# Fitting a helical minibinder to a DUF503 protein

A serine sits in one of the target's β-strands, a small polar residue among largely hydrophobic neighbours. The target is a DUF503 domain-containing protein from Phycisphaerales, and the binder is a 64-residue minibinder with three helices.

Target sequence: MFIGVLQFELVVPGSRSLKDKRRVVKSVKDRLHREHMVSVAEVEALEHHRLAVMGLACVSNSTTHINSVLDRITEKLRSLRDARLGDVAREVLHGDHLPHAAETPGEAPEPLWTEDERRAEPQDPTA

Starting binder: SKEYKEQAKEFKRDLYEALKNNIKKQGITDEKDIQKETERIMNQLSKKYAKSKKGFLARIFRAQ

Backbone model:
Amino acid sequence: MFIGVLQFELVVPGSRSLKDKRRVVKSVKDRLHREHMVSVAEVEALEHHRLAVMGLACVSNSTTHINSVLDRITEKLRSLRDARLGDVAREVLHGDHLPHAAETPGEAPEPLWTEDERRAEPQDPTA
Amino acid sequence: SKEYKEQAKEFKRDLYEALKNNIKKQGITDEKDIQKETERIMNQLSKKYAKSKKGFLARIFRAQ
């Protein structure tokens, strides 16, 4: 399992308020969610009227697929009409190198889902 | 910042669902096993980034 991470800046030159920026940011988030299975949030500069620093993550078993998705997203961000793409940074995280990844070379990770380790999901009250 | 906490919570929820869907694609069908593996990975990410000075994931996982 791999986790692709993309951090990017959106410059909103027509924005005159936080409200104007947030409308553009929400529109971008909605487009990305509609077209890709991604997590996306505004992660810095939340009080800036014209700049949004965004973070995005996607999950796949294939690094080739992750890079393809991140490339497609980057191209879409370059073609935005109501915002301009600033700096972009990407990272691919390896699930195998996280804590509790397989420690034995050449062995697949053991499944952690056993009957003894299963947690029933409680039905939480709404928020 | 209150808004930042809300953004971090939404991000983590979306990430949780993405991990869950990937685990299903690996051929795991028991919902309790899927949730357990998803929670394991989320905990590993939280531990990895709790002490990191890097980027936005460190901020996301610290915003509780």
């Amino acid at each position: 399992m791999f986790i692709g991470v993309l951090q990017f800046e959106l410059v909103v030159p027509g924005s005159r308020s936080l409200k104007d920026k947030r409308r553009v940011v929400k529109s971008v988030k909605d487009r990305l969610h509609r077209e890709h299975m991604v997590s996306v949030a505004e992660v810095e500069a939340l009080e800036h009227h014209r700049l949004a620093v965004m973070g995005l993550a996607c999950v796949s078993n294939s690094t080739t697929h992750i890079n393809s998705v991140l490339d497609r997203i980057t191209e879409k961000l370059r073609s935005l009409r109501d915002a301009r793409l600033g700096d972009v940074a990407r990272e691919v995280l390896h699930g195998d190198h996280l804590p509790h990844a397989a420690e034995t070379p050449g062995e697949a990770p053991e499944p952690l889902w056993t009957e003894d380790e299963r947690r029933a999901e409680p039905q939480d009250p709404t928020a | 910042s209150k808004e930042y906490k809300e953004q971090a919570k939404e991000f983590k929820r979306d990430l949780y669902e993405a991990l869950k869907n990937n685990i299903k694609k690996q051929g795991i069908t028991d919902e309790k096993d899927i949730q357990k593996e998803t929670e394991r990975i989320m905990n590993q990410l939280s531990k990895k980034y709790a002490k990191s000075k890097k980027g936005f994931l460190a901020r996301i996982f610290r915003a509780q």

That serine, the target's Ser39, lies against the binder's first helix. The second helix reaches a target loop around Leu98, and the third meets the strands near Val43. All structures and effects described here come from a structural model, so they are plausible predictions that no experiment has checked.

Each mutant is made from, and compared with, the reference: the best design so far, initially the starting binder.

## The rim of the interface

Q: What does Ile28→Trp do in the loop after the binder's first helix?

A: Predicted binding stays about the same, and the reference stands. Although the binder shifts, neither side chain makes lasting contact with the target, so the large ring apparently has nothing to rest on.

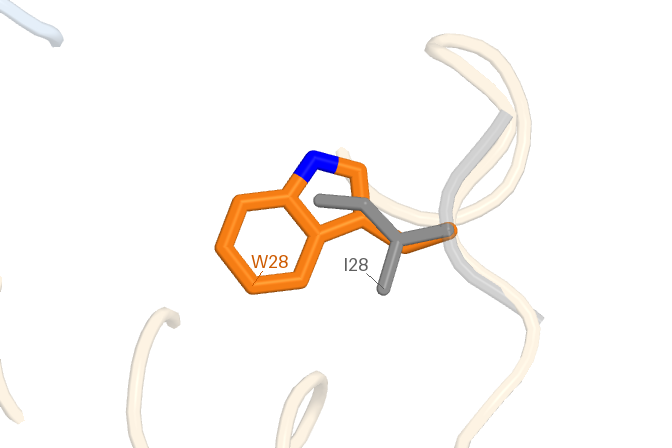
Ile28→Trp, with the old side chain gray and the new one orange; target residues, otherwise blue, are too distant to appear. Throughout, dashed lines are the polar contacts of just the one model drawn; only those that persist from model to model count as bonds in the text.

Q: How does Asn22→Glu, late in the first helix, fare?

A: It is neither a better nor a poorer predicted binder, and is not kept. Asparagine lies against the target's Met1 and Val59 and hydrogen-bonds to Asn61. Glutamate retains these contacts, adding packing against Ser60 and Asn61 and a bond to the Asn61 backbone. However, the binder shifts, and its Gln44 and Leu45 lose their packing against the target's Pro99 and Leu98, respectively. Gains and losses may cancel.

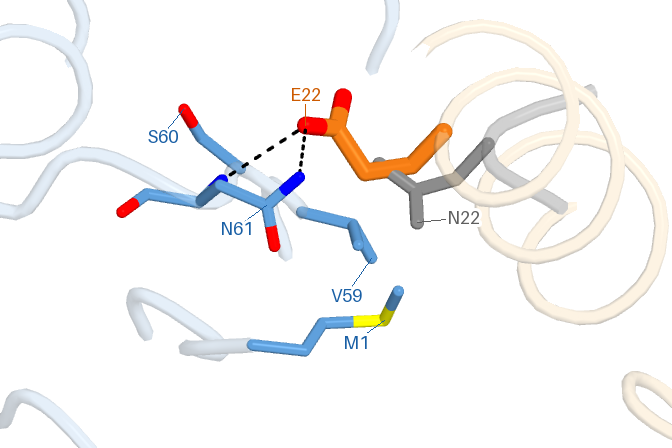
Asn22→Glu beside the target's Met1, Val59, Ser60 and Asn61.

Q: What about Tyr4→Asn, near the start of that helix?

A: The predicted stability of the complex hardly changes, so tyrosine stays. Its ring touches the target's Val43 and Leu46, whereas asparagine, in a shifted pose, reaches only Leu46. Tyrosine's contact with Val43 seems to bring little net benefit.

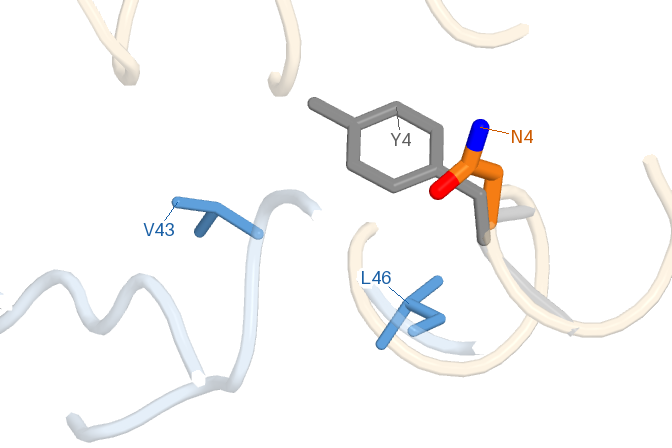
Tyr4→Asn with the target's Val43 and Leu46.

Q: What follows from Arg40→Trp in the second helix?

A: This mutant is a poorer predicted binder and is dropped. Arginine only grazes the target's Pro99 and His100, while tryptophan settles against both as the binder moves. The added packing does not explain the decline.

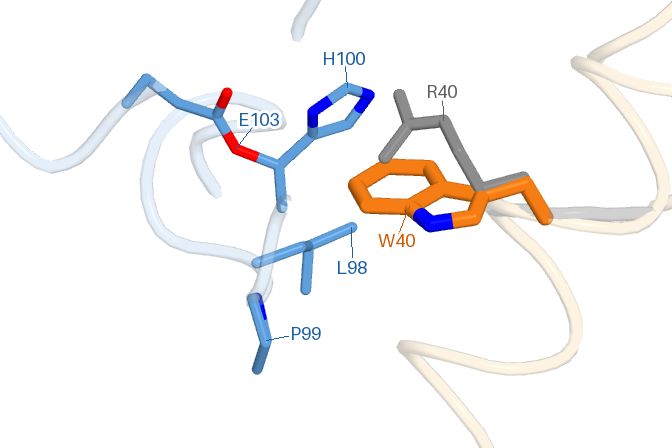
Arg40→Trp near the target's Leu98, Pro99, His100 and Glu103.

Q: Does the neighbouring mutation Glu39→Asp matter?

A: It leaves predicted binding essentially unchanged and is not adopted. The side chain shortens but keeps its charge, and neither version steadily engages the target here.

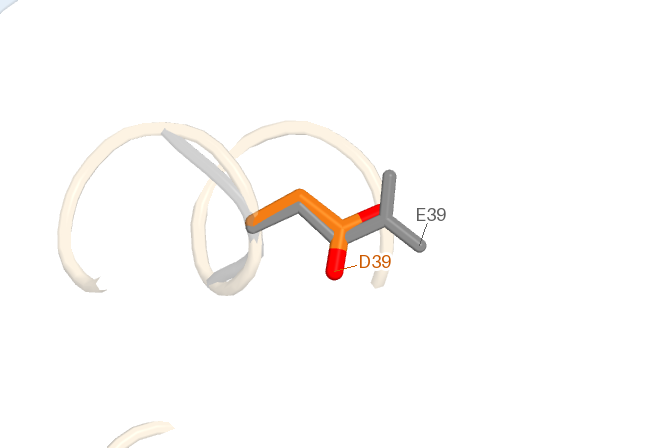
Glu39→Asp, with no target residue near enough to draw.

Q: How does the complex respond to Glu37→Tyr, also in the second helix?

A: It is predicted to be about as stable as before, so the reference remains. Glutamate has no lasting partner, whereas tyrosine reaches the target's Pro99. In the shifted pose, the binder's Gln44 stops packing against that proline and its Leu45 leaves the target's Leu98, which suggests an even trade.

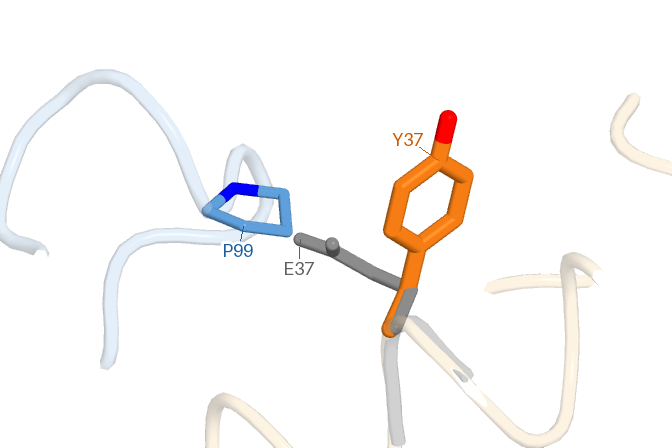
Glu37→Tyr next to the target's Pro99.

Q: What is the effect of Asp30→Thr, in the loop between the first two helices?

A: It is predicted to destabilize the complex and is discarded. Neither residue holds a contact with the target, yet the binder adopts a different pose. Any cause is probably indirect, perhaps a change in how the loop positions the helices.

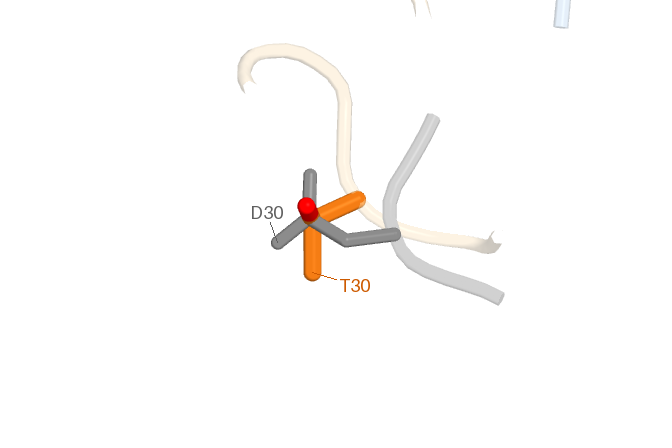
Asp30→Thr, with no target residue within drawing range.

Q: And Asp30→Glu at the same position?

A: This mutant is a comparable predicted binder, and aspartate is retained. The pose shifts, again without steady target contact from this residue. Since glutamate is tolerated and threonine is unfavourable, the loop may prefer a negative charge or dislike branching close to the backbone.

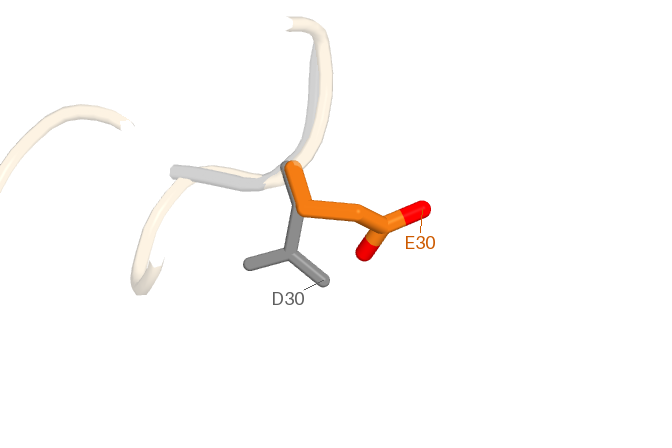
Asp30→Glu, with the target too far away to be shown.

## The first helix and the target's strands

Q: What happens with Asp14→Ser, midway along the first helix?

A: The mutant is a better predicted binder and becomes the reference. Aspartate simply rests against the target's Ser39, while serine also hydrogen-bonds to it. As the binder shifts, its Phe56 gains a backbone hydrogen bond with the target's Gln7, and its Glu10 loses a salt bridge to the target's Lys29. The benefit could come from the new bonds or from removing a charge that is costly to shield from water.

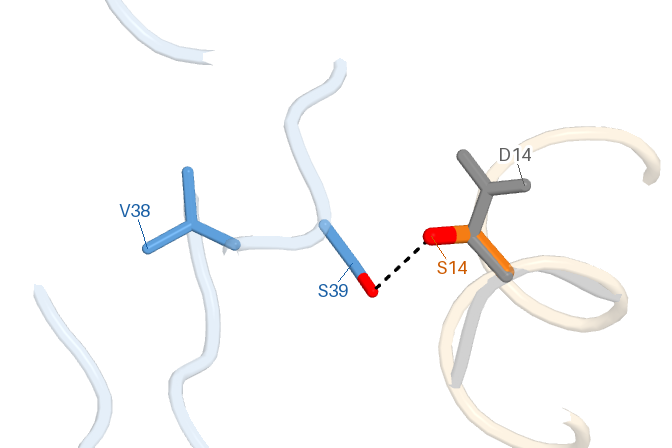
Asp14→Ser with the target's Val38 and Ser39.

Q: One helical turn earlier, what does Phe11→Ile do?

A: It is predicted to destabilize the complex greatly, so phenylalanine stays. The ring spans the target's Ser39, Val40 and Ala41 on one strand and Leu56 and Ala57 on another. Isoleucine reaches only the first strand. The binder's Gln7 also loses its hydrogen bonds to the target's Lys29 and Glu42 backbone, and its Asn22 loses the bond to the target's Asn61. Hydrophobicity without the ring's reach appears insufficient.

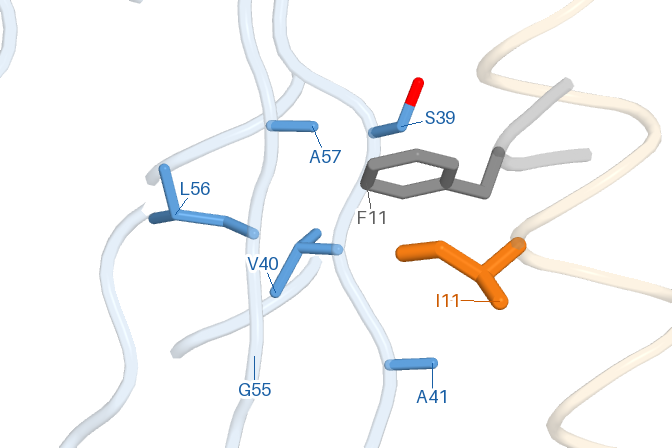
Phe11→Ile among the target's Ser39, Val40, Ala41, Gly55, Leu56 and Ala57.

Q: How does Ala18→Leu, on the same helical face, compare?

A: It makes a far better predicted binder and joins Ser14 in the reference. Alanine touches only the target's Val59, whereas leucine also covers Met37, Val38 and Ser39. The longer side chain probably fills space over this mostly hydrophobic patch, outweighing the loss of the binder's Phe56 backbone bond as the pose adjusts.

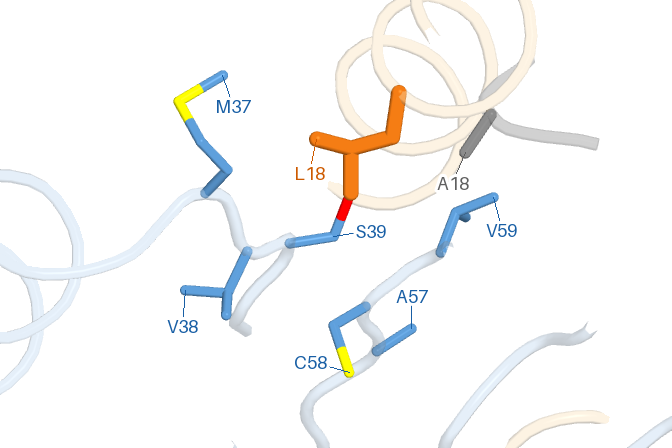
Ala18→Leu with the target's Met37, Val38, Ser39, Ala57, Cys58 and Val59.

Q: What comes of Gln7→Tyr, earlier in the binder's first helix?

A: The result is a poorer predicted binder, which is set aside. Glutamine hydrogen-bonds to the target's Lys29 and the backbone of Glu42. Tyrosine gives up both for contact with Leu46. An amide can both donate and accept hydrogen bonds, which likely suits this polar spot better than a bulky ring.

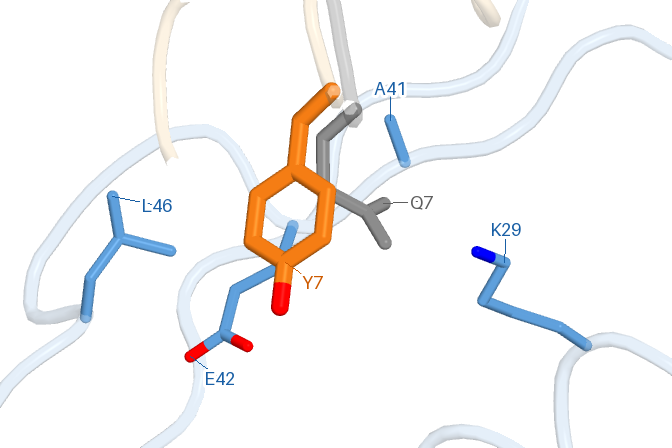
Gln7→Tyr near the target's Lys29, Ala41, Glu42 and Leu46.

Q: What does the polar substitution Phe11→Asn bring?

A: A large destabilization is predicted, and the reference is unchanged. Asparagine touches the target's Ala41 and makes a backbone hydrogen bond with Ser39, but abandons Val40, Leu56 and Ala57. The binder shifts, losing backbone-mediated bonds from its Gln7 and Leu15 to the target's Glu42 and Ser39. New contacts from its Lys9 and Lys12 to the target's Glu117 and Leu112 apparently cannot compensate. As with isoleucine, failure to bridge the strands is a likely cause.

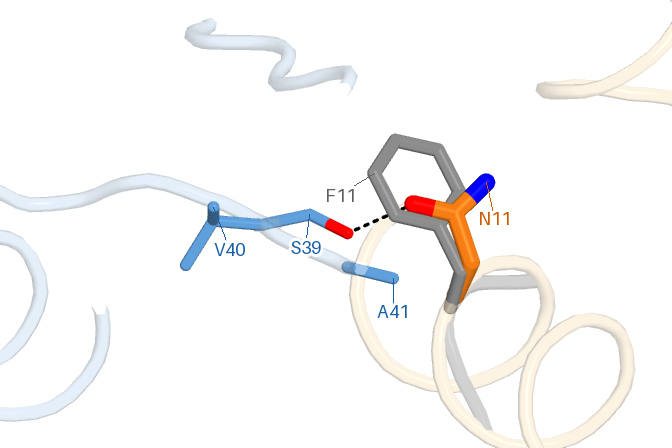
Phe11→Asn beside the target's Ser39, Val40 and Ala41.

## The flanks and centre of the site

Q: How does Leu45→Gln in the second helix turn out?

A: Predicted binding is much the same, and leucine is kept. Leucine contacts the target's Ile3 and Leu98; glutamine holds on to Ile3 and hydrogen-bonds to the Gly95 backbone. The shifted binder gains salt bridges from its Lys9 and Lys12 to the target's Asp116 and Glu117, and its Tyr16 meets the target's Trp113. Meanwhile, its Leu19 and Ile23 part from the target's Ile3 and Met1, plausibly offsetting those gains.

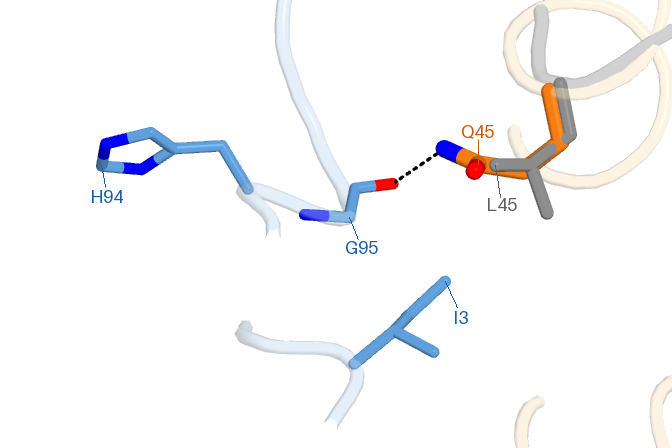
Leu45→Gln with the target's Ile3, His94 and Gly95.

Q: What happens when Tyr4→Phe removes a hydroxyl from the first helix?

A: The mutation is predicted to stabilize the complex and is carried into the reference. Both rings lie against the target's Val43 and Leu46, but the pose shifts: the binder's Lys12 forms a salt bridge with the target's Glu117, and its Tyr16 reaches the target's Trp113. A wholly nonpolar side chain may suit the Val43 patch better than either tyrosine or asparagine, although the distant contacts may also contribute.

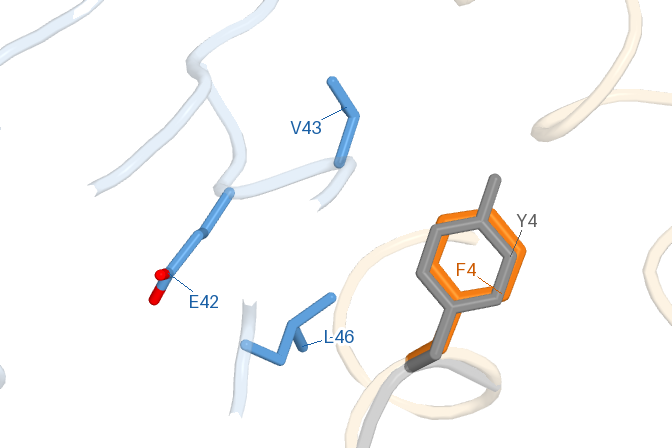
Tyr4→Phe alongside the target's Glu42, Val43 and Leu46.

Q: And when Ser14→Ala removes a hydroxyl at the centre?

A: The mutant is an equally good predicted binder, or nearly so, and serine stays. Alanine still touches the target's Ser39 but cannot make serine's hydrogen bond. A backbone bond with Ser39 passes from the binder's Leu15 to its Phe11, while its Gln26 and Asn43 lose bonds to the target's Asn61 and Leu112. The earlier gain at position 14 therefore probably owes more to removing aspartate than to adding a hydroxyl.

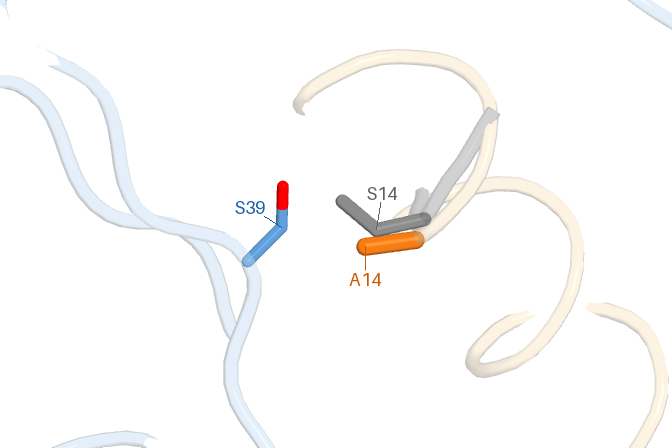
Ser14→Ala against the target's Ser39.

## The whole interface

The best design overall carries Tyr4→Phe/Asp14→Ser/Ala18→Leu. It is a far better predicted binder than the starting design, and its interface is modelled with confidence.

Final binder: SKEFKEQAKEFKRSLYELLKNNIKKQGITDEKDIQKETERIMNQLSKKYAKSKKGFLARIFRAQ

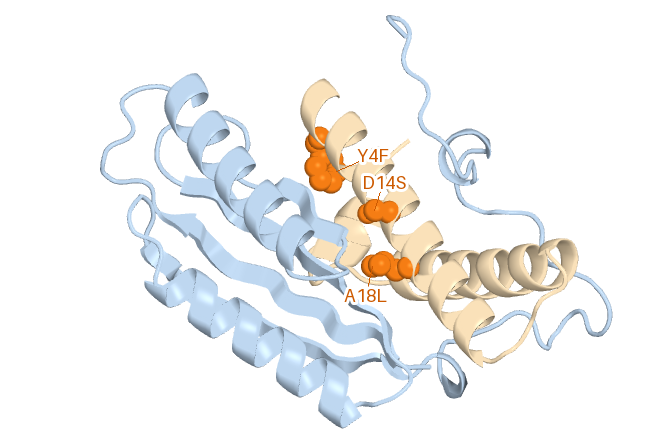
The final complex, with the target pale blue, the binder pale orange and the side chains that differ from the start as orange spheres.

The predictions favour a first helix that presents a largely nonpolar face to the target's strands. Binder position 11 needs the reach of phenylalanine, extending from the target's Ser39 strand to Leu56 and Ala57. Position 18 benefits greatly from leucine over the target's Met37, Val38 and Val59. Between them, position 14 prefers a small, uncharged residue, either serine or alanine. Nearer the helix's start, the predictions favour phenylalanine at position 4 and a hydrogen-bonding glutamine at position 7.

They argue against isoleucine or asparagine at binder position 11, aspartate at 14, tyrosine at 7, tryptophan at 40 and threonine at loop position 30. Extra contacts at the rim bring no predicted gain in these mutants, often coming at the expense of contacts elsewhere.